Mutating a minibinder against a glutathione-dependent peroxiredoxin

The binder covers a surface of glutathione-dependent peroxiredoxin from Candidatus Pelagibacter sp. that is made largely of loops, with adjoining strand residues and a bit of helix. Hydrophobic side chains, charged groups and exposed backbone lie close together there.

Target sequence: MRIKEGEKIPNSKVFVLSKEGPEEVSLGDFIGEDKVILFGLPGAFTPTCSVKHLPSFVNSMDKVKKKGITKVICISINDPYVMDAWGKSYNALGKITMVGDSRGEFTKSIGAEIDLKFAKGLGIRSGRYTMLIDGGVLKKVVEEVGKCETTTAENFLDQI

Starting design, a 64-residue minibinder: SREEVLAEIAETEARLAGLEAEAQRIKDDNPGGYSDRVLYALSDVANPSNDAQEYLDELRAMLQ

Backbone model:
Amino acid sequence: MRIKEGEKIPNSKVFVLSKEGPEEVSLGDFIGEDKVILFGLPGAFTPTCSVKHLPSFVNSMDKVKKKGITKVICISINDPYVMDAWGKSYNALGKITMVGDSRGEFTKSIGAEIDLKFAKGLGIRSGRYTMLIDGGVLKKVVEEVGKCETTTAENFLDQI
Amino acid sequence: SREEVLAEIAETEARLAGLEAEAQRIKDDNPGGYSDRVLYALSDVANPSNDAQEYLDELRAMLQ
């Protein structure tokens, strides 16, 4: 990952699904001055993301709120329809904002891309990370290669 | 020389085939799907494959 703690989060264009369909959102404007957890992962419905990373946050929302965090954002290189459907399937809607980095703009801007061309049906995707952002500034980031342990809500919340 | 470029093309093509075979072995060894470990192992093969492809494109351009 290229972005470092203390740097401002890029105001990348990302996508959410609203009642009126896909909506383009400037990520920095959406975060604003809030204290936010943002976590990124290789893809909706993929095994580790669906078994560990997303559920860890869905199941930890009380602890998240006690830490003063007002928004939790899940982001992946998927379209907003896929992200919304995945959030519904895992009881994340209303708890976690499910964001599609559909064009990969945010993932590339922070240097978190991985190339999965040999994993049939996948391409450029996001690596696994969890971030604390306060007022648009990256305060803490943990990234993982090949596993999902330190990026889980339980472990990440113990470090902030 | 043209002969040197053609030899380097052949060598680079063989390297690409070897990397593709390595990716296939990783998939064959993991028939149950793509855990994070498998996805990252495949990404580690993809990176040098992309570099070799870029080099191959440059070599082919020299022959125009």
């Amino acid at each position: 990952m290229r972005i470092k703690e203390g740097e401002k989060i890029p105001n990348s264009k990302v996508f959410v699904l609203s009642k009126e369909g896909p909506e383009e959102v400037s990520l920095g404007d959406f975060i604003g001055e809030d204290k936010v957890i943002l976590f990124g992962l290789p893809g909706a419905f993929t095994p580790t993301c669906s078994v560990k990373h997303l559920p860890s946050f869905v199941n930890s929302m009380d602890k998240v709120k006690k830490k003063g965090i007002t928004k939790v954002i899940c982001i992946s290189i998927n379209d907003p329809y896929v992200m919304d459907a995945w959030g519904k399937s895992y009881n994340a809607l209303g708890k976690i904002t499910m964001v599609g980095d559909s064009r990969g703009e945010f993932t590339k801007s922070i240097g978190a891309e991985i190339d999965l061309k040999f994993a049939k049906g996948l391409g450029i995707r996001s690596g696994r990370y969890t971030m604390l952002i306060d007022g648009g500034v990256l305060k803490k980031v943990v990234e993982e290669v090949g596993k999902c342990e330190t990026t889980t809500a339980e472990n990440f919340l113990d470090q902030i | 020389s043209r002969e040197e470029v053609l030899a380097e093309i052949a060598e680079t093509e063989a390297r690409l085939a070897g990397l593709e075979a390595e990716a296939q072995r990783i998939k064959d060894d993991n028939p149950g799907g793509y855990s994070d470990r498998v996805l990252y192992a495949l990404s580690d093969v993809a990176n040098p494959s992309n570099d070799a492809q870029e080099y191959l494109d440059e070599l082919r351009a020299m022959l125009q």

All structures and outcomes here are computed rather than measured, with binding predicted from a model of the interface. Each design is compared with the working design, the best one so far.

The binder's second helix makes most of the starting contacts, running from the target's T48 and G146 to its D115, K117 and F118. The first helix also reaches F118, and the connecting loop touches target A119.

The first mutation is Y to W at position 40, in the second helix, and predicted affinity increases. The tyrosine packs against target I114, V145 and G146 and hydrogen bonds to the backbone of R128 and E144. Tryptophan gives up those bonds but keeps the packing and extends it to P42 and G127. The broader ring probably suits this largely nonpolar patch. W40 enters the working design.

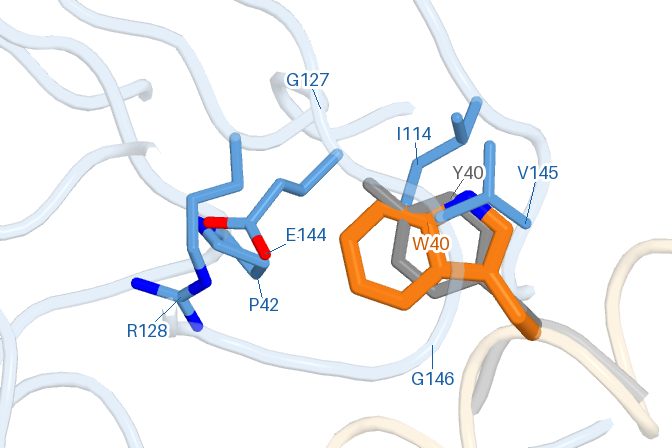
Y to W at position 40 near target P42, I114, G127, V145 and G146, with the old side chain gray, the new one orange and target residues blue. In every panel, a dashed line is a polar contact in that particular model; only those that persist from model to model count as bonds in the text.

With S to K at position 43, also in the second helix, predicted affinity is about unchanged. Serine's hydrogen bond to the backbone of target D115 gives way to lysine packing against I114, apparently an even trade. S43 stays.

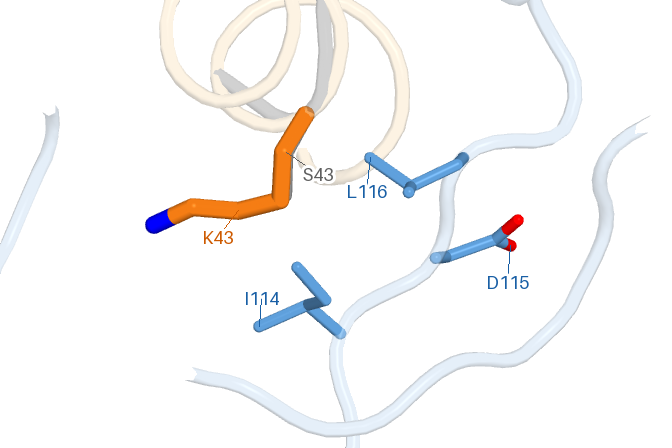
S to K at position 43 beside target I114, D115 and L116.

S to Q at position 49 is expected to hurt badly. Further along the same helix, serine hydrogen bonds to target K117 and lies against F118. Glutamine may be too long for that spot, but the variant has no reliable pose in which to check. It is dropped.

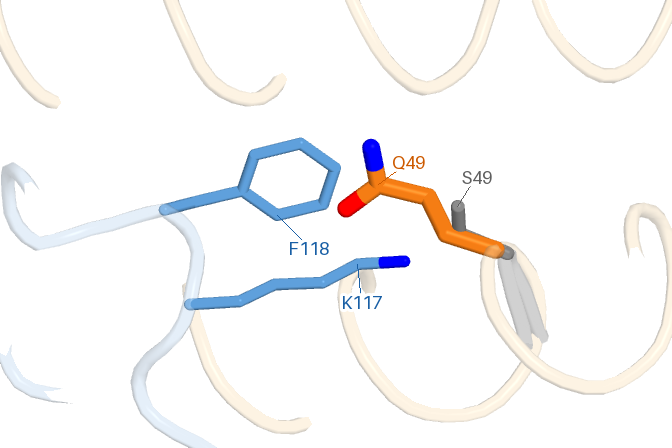
S to Q at position 49 with target K117 and F118.

The next design combines E to R at position 20, S to A at position 35 and S to A at position 43, and is computed to be strongly unfavorable. Binder E20, in the first helix, only grazes target F118, as loop residue S35 does T48. Alanine at 43 cannot make serine's bond to the D115 backbone, though lysine did without it at no evident cost. The binder cannot be placed with confidence, and the cause remains unclear. None is kept.

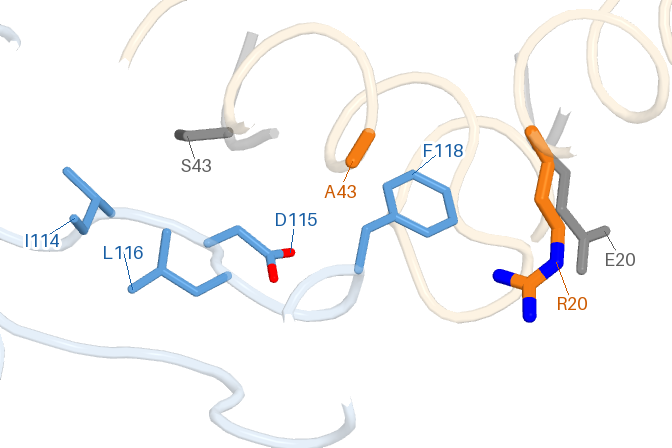
S to A at position 43 and E to R at position 20, with target I114, D115, L116 and F118.

Pairing Y to L at position 34 with L to I at position 39 decreases predicted affinity sharply. The binder's loop tyrosine rests on target A119, and L39 in the second helix rests on P42 and L116. Losing the ring or moving the branch closer to the backbone could each spoil the fit, but no dependable complex emerges. Both are discarded.

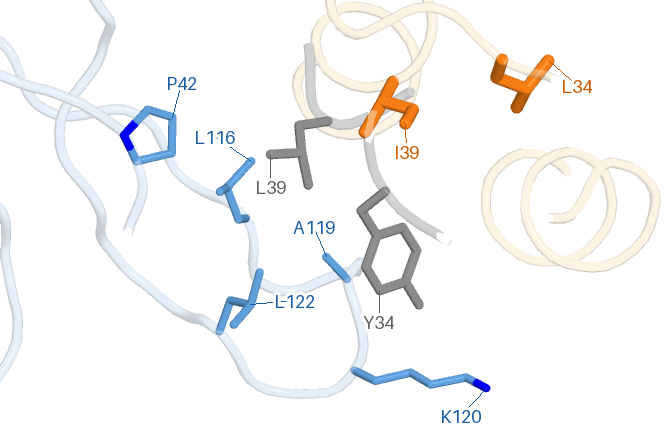
L to I at position 39 and Y to L at position 34 among target P42, L116 and A119.

Together, E to D at position 20, Y to W at position 34 and A to I at position 46 are expected to hurt greatly, and are set aside. Binder A46 lies against target D115, K117 and F118, where isoleucine may not fit. However, the larger ring by A119 and the shorter acid by F118 arrive with it, and the resulting pose is too uncertain to single one out.

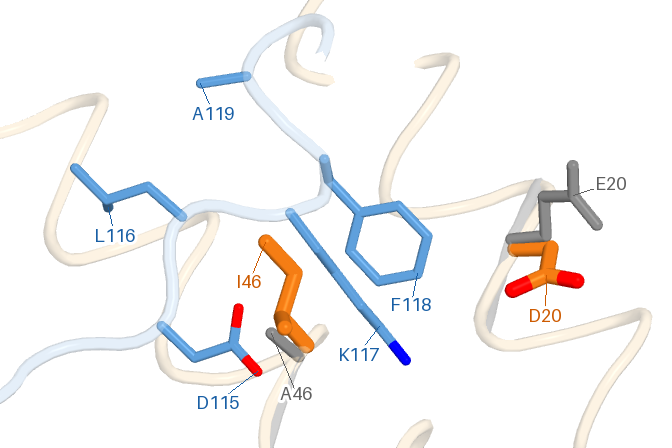
A to I at position 46 and E to D at position 20, with target D115, K117 and F118.

Y to R at position 34, on its own, is computed to be highly unfavorable. The model finds no convincing placement, which suggests that a flexible, charged chain is a poor substitute for the ring on target A119. Y34 remains.

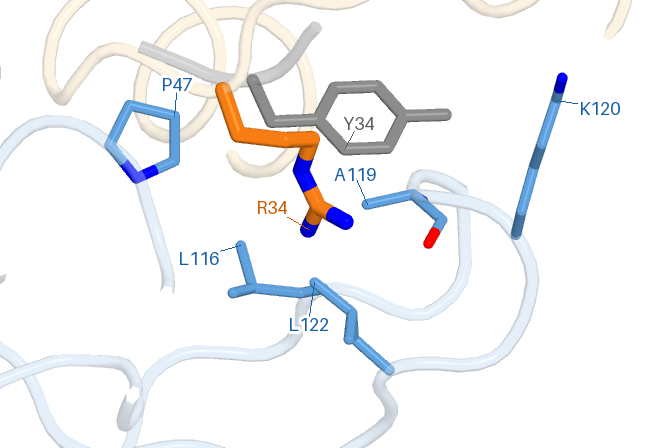
Y to R at position 34 near target L116, A119 and K120.

When K to E at position 27 is combined with N to D at position 50, predicted affinity increases. In the first helix, K27 packs on target F118 and bonds to its backbone, whereas glutamate lies against K120 and forms a salt bridge with it. In the second helix, N50 hydrogen bonds to target D115 and K117, whereas aspartate makes a salt bridge to K117 at the price of sitting near the negative D115. Both mutations carry forward.

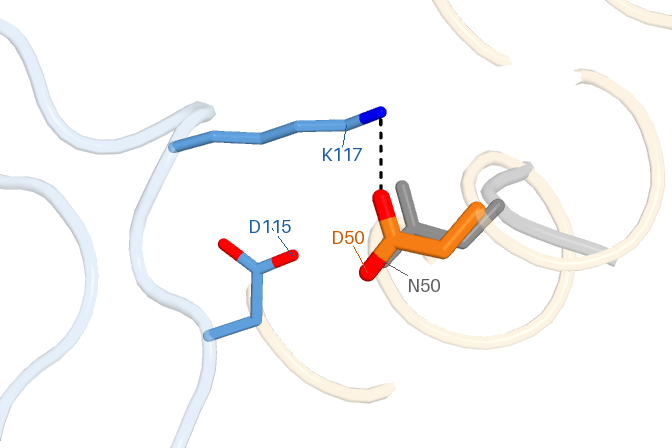
N to D at position 50 with target D115 and K117.

Reverting E to K at position 27 alone is expected to hurt. Lysine recovers its contacts with target F118, but replaces the salt bridge to K120 with a nearby like charge. This suggests that the glutamate contributes to the previous gain, and E27 stays.

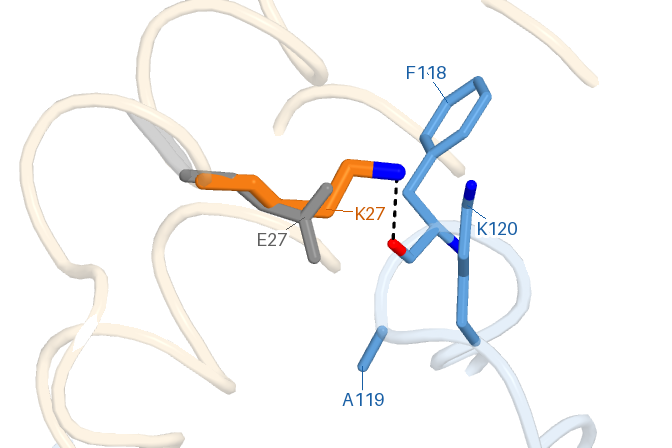
E to K at position 27 beside target F118, A119 and K120.

A design with E to N at position 27, N to D at position 47 and D to N at position 50 is computed to be favorable. N27 gives up the salt bridge and hydrogen bonds to the backbone of target F118, without bringing a positive charge near K120. N50 again bonds to both D115 and K117. Position 47, in the second helix, only brushes D115 before and after. Neutral amides plausibly suit these mixed surroundings, though the gain belongs to the set. All three join the working design.

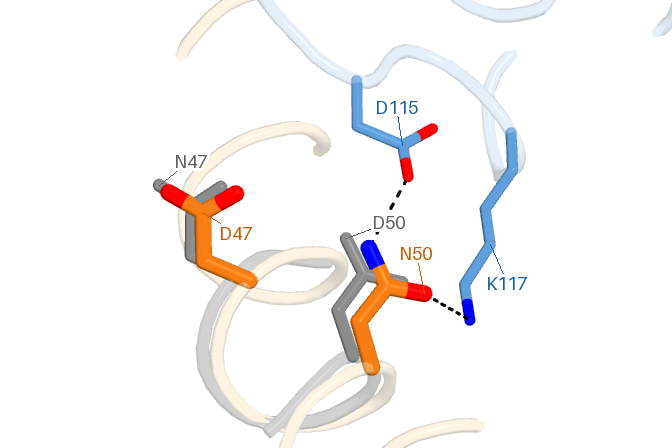
D to N at position 50 and N to D at position 47, with target D115 and K117.

Predicted affinity decreases steeply with A to S at position 23 plus L to K at position 42. Binder A23 and L42 meet target F118 from different helices, and L42 also touches A119. Adding a hydroxyl and a charge around the phenyl ring probably disrupts a hydrophobic enclosure, although no trustworthy pose shows it. Neither is retained.

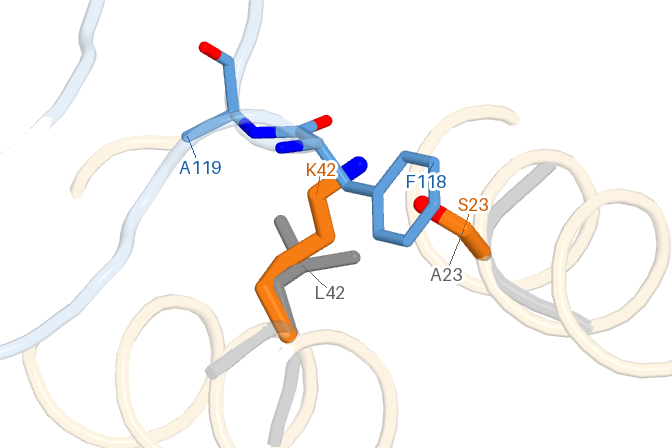
L to K at position 42 and A to S at position 23 around target F118 and A119.

S to K at position 43 returns, and is now expected to help. In this background serine only skims target I114, D115 and L116, so lysine can pack its aliphatic chain on I114 with no serine bond to sacrifice. That may explain the difference from before, even though binder D36 loses a hydrogen bond to target T48. K43 is adopted.

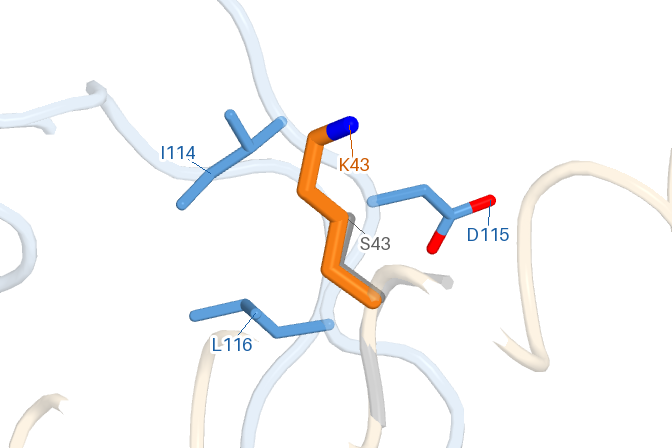
S to K at position 43 next to target I114, D115 and L116.

Lengthening D to E at position 36, in the second helix, is computed to be unfavorable. Glutamate keeps the salt bridge to target R128 and the packing on T48 and G146, and it reaches K147, while binder K43 gains contact with L116. But the backbone hydrogen bond to T48 disappears, binder R37 loses its backbone bond to G146, and L39 and W40 leave P42. The extra methylene seems to shift this end of the helix, so D36 is kept.

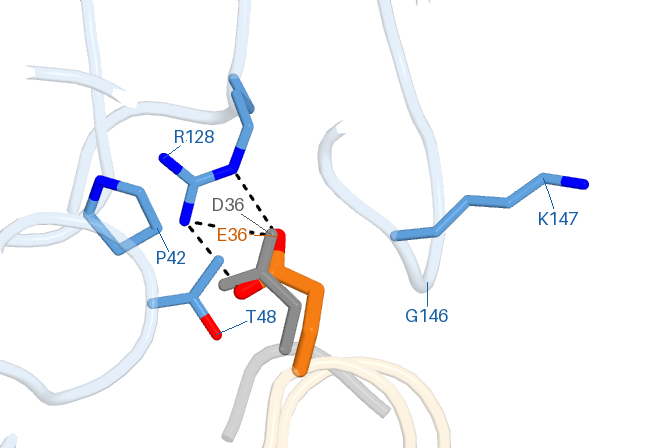
D to E at position 36 with target T48, R128, G146 and K147.

For A to G at position 23 together with W to Y at position 40, predicted affinity decreases. Glycine has no methyl group to hold against target F118. Tyrosine regains a bond to the R128 backbone but loses P42 and G127, in line with the earlier preference for tryptophan. Either could contribute, and the working design is unchanged.

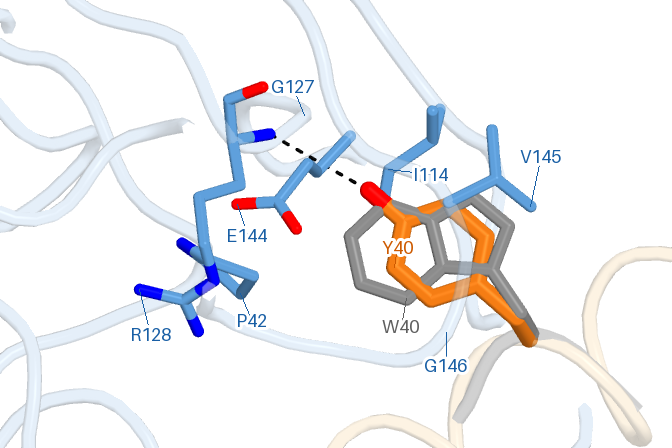
W to Y at position 40 among target P42, I114, G127, R128, V145 and G146.

Y to F at position 34 is expected to hurt. By now the tyrosine packs on target A119 and K120 and hydrogen bonds to the K120 backbone. Phenylalanine preserves the packing but not the bond, and binder E20 slips off F118, while D36 regains a bond to T48. The hydroxyl appears to matter as well as the ring, and Y34 stays.

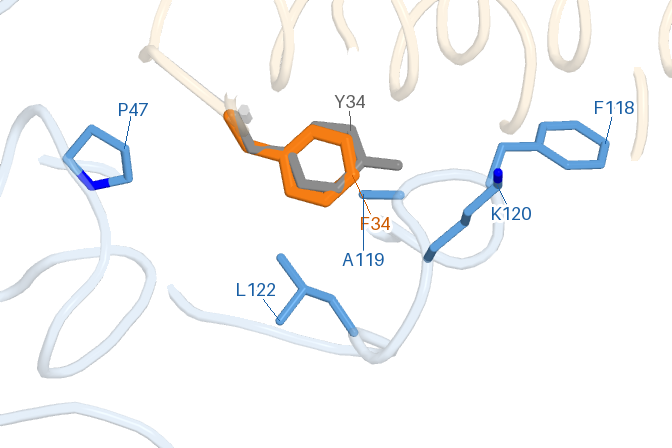
Y to F at position 34 near target F118, A119 and K120.

N to I at position 27 with N to H at position 50 is computed to be very unfavorable. Isoleucine rests on target K120 but cannot bond to the F118 backbone, and histidine hardly reaches K117, losing the bonds to it and to D115. Binder Y34 also stops packing on K120. The lost hydrogen bonds are a likely cause, and both mutations are rejected.

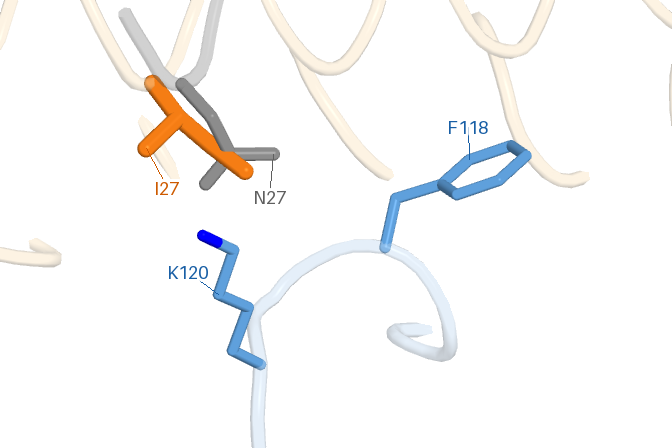
N to I at position 27 beside target F118 and K120.

The best design overall carries N27, W40, K43 and D47 as its changes from the start. Its predicted affinity is far higher, and its modelled interface is confident.

Final sequence: SREEVLAEIAETEARLAGLEAEAQRINDDNPGGYSDRVLWALKDVADPSNDAQEYLDELRAMLQ

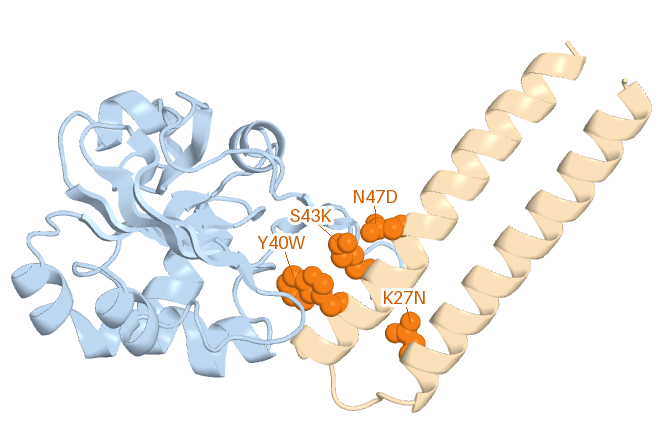
The final complex, with the target pale blue, the binder pale orange and side chains that differ from the start as orange spheres.

The predictions favor a binder that surrounds target F118 with closely fitting side chains, here A23, L42, V45, A46 and S49, and lays tryptophan at 40 across the patch formed by target P42, I114 and V145. Lysine at 43 adds packing on I114, with a benefit that depends on the background. The preferred polar contacts come from a short acid at 36 facing target R128, tyrosine at 34 reaching the K120 backbone, and asparagines at 27 and 50, tested as part of a set, facing the F118 backbone and the D115 and K117 pair. The predictions argue against lengthening the side chains at 36 or 49, replacing the tyrosine at 34, and putting lysine at 27 near target K120. Less certainly, since the mutations came in groups, they also disfavor added polarity at 23 and 42 and bulk at 46.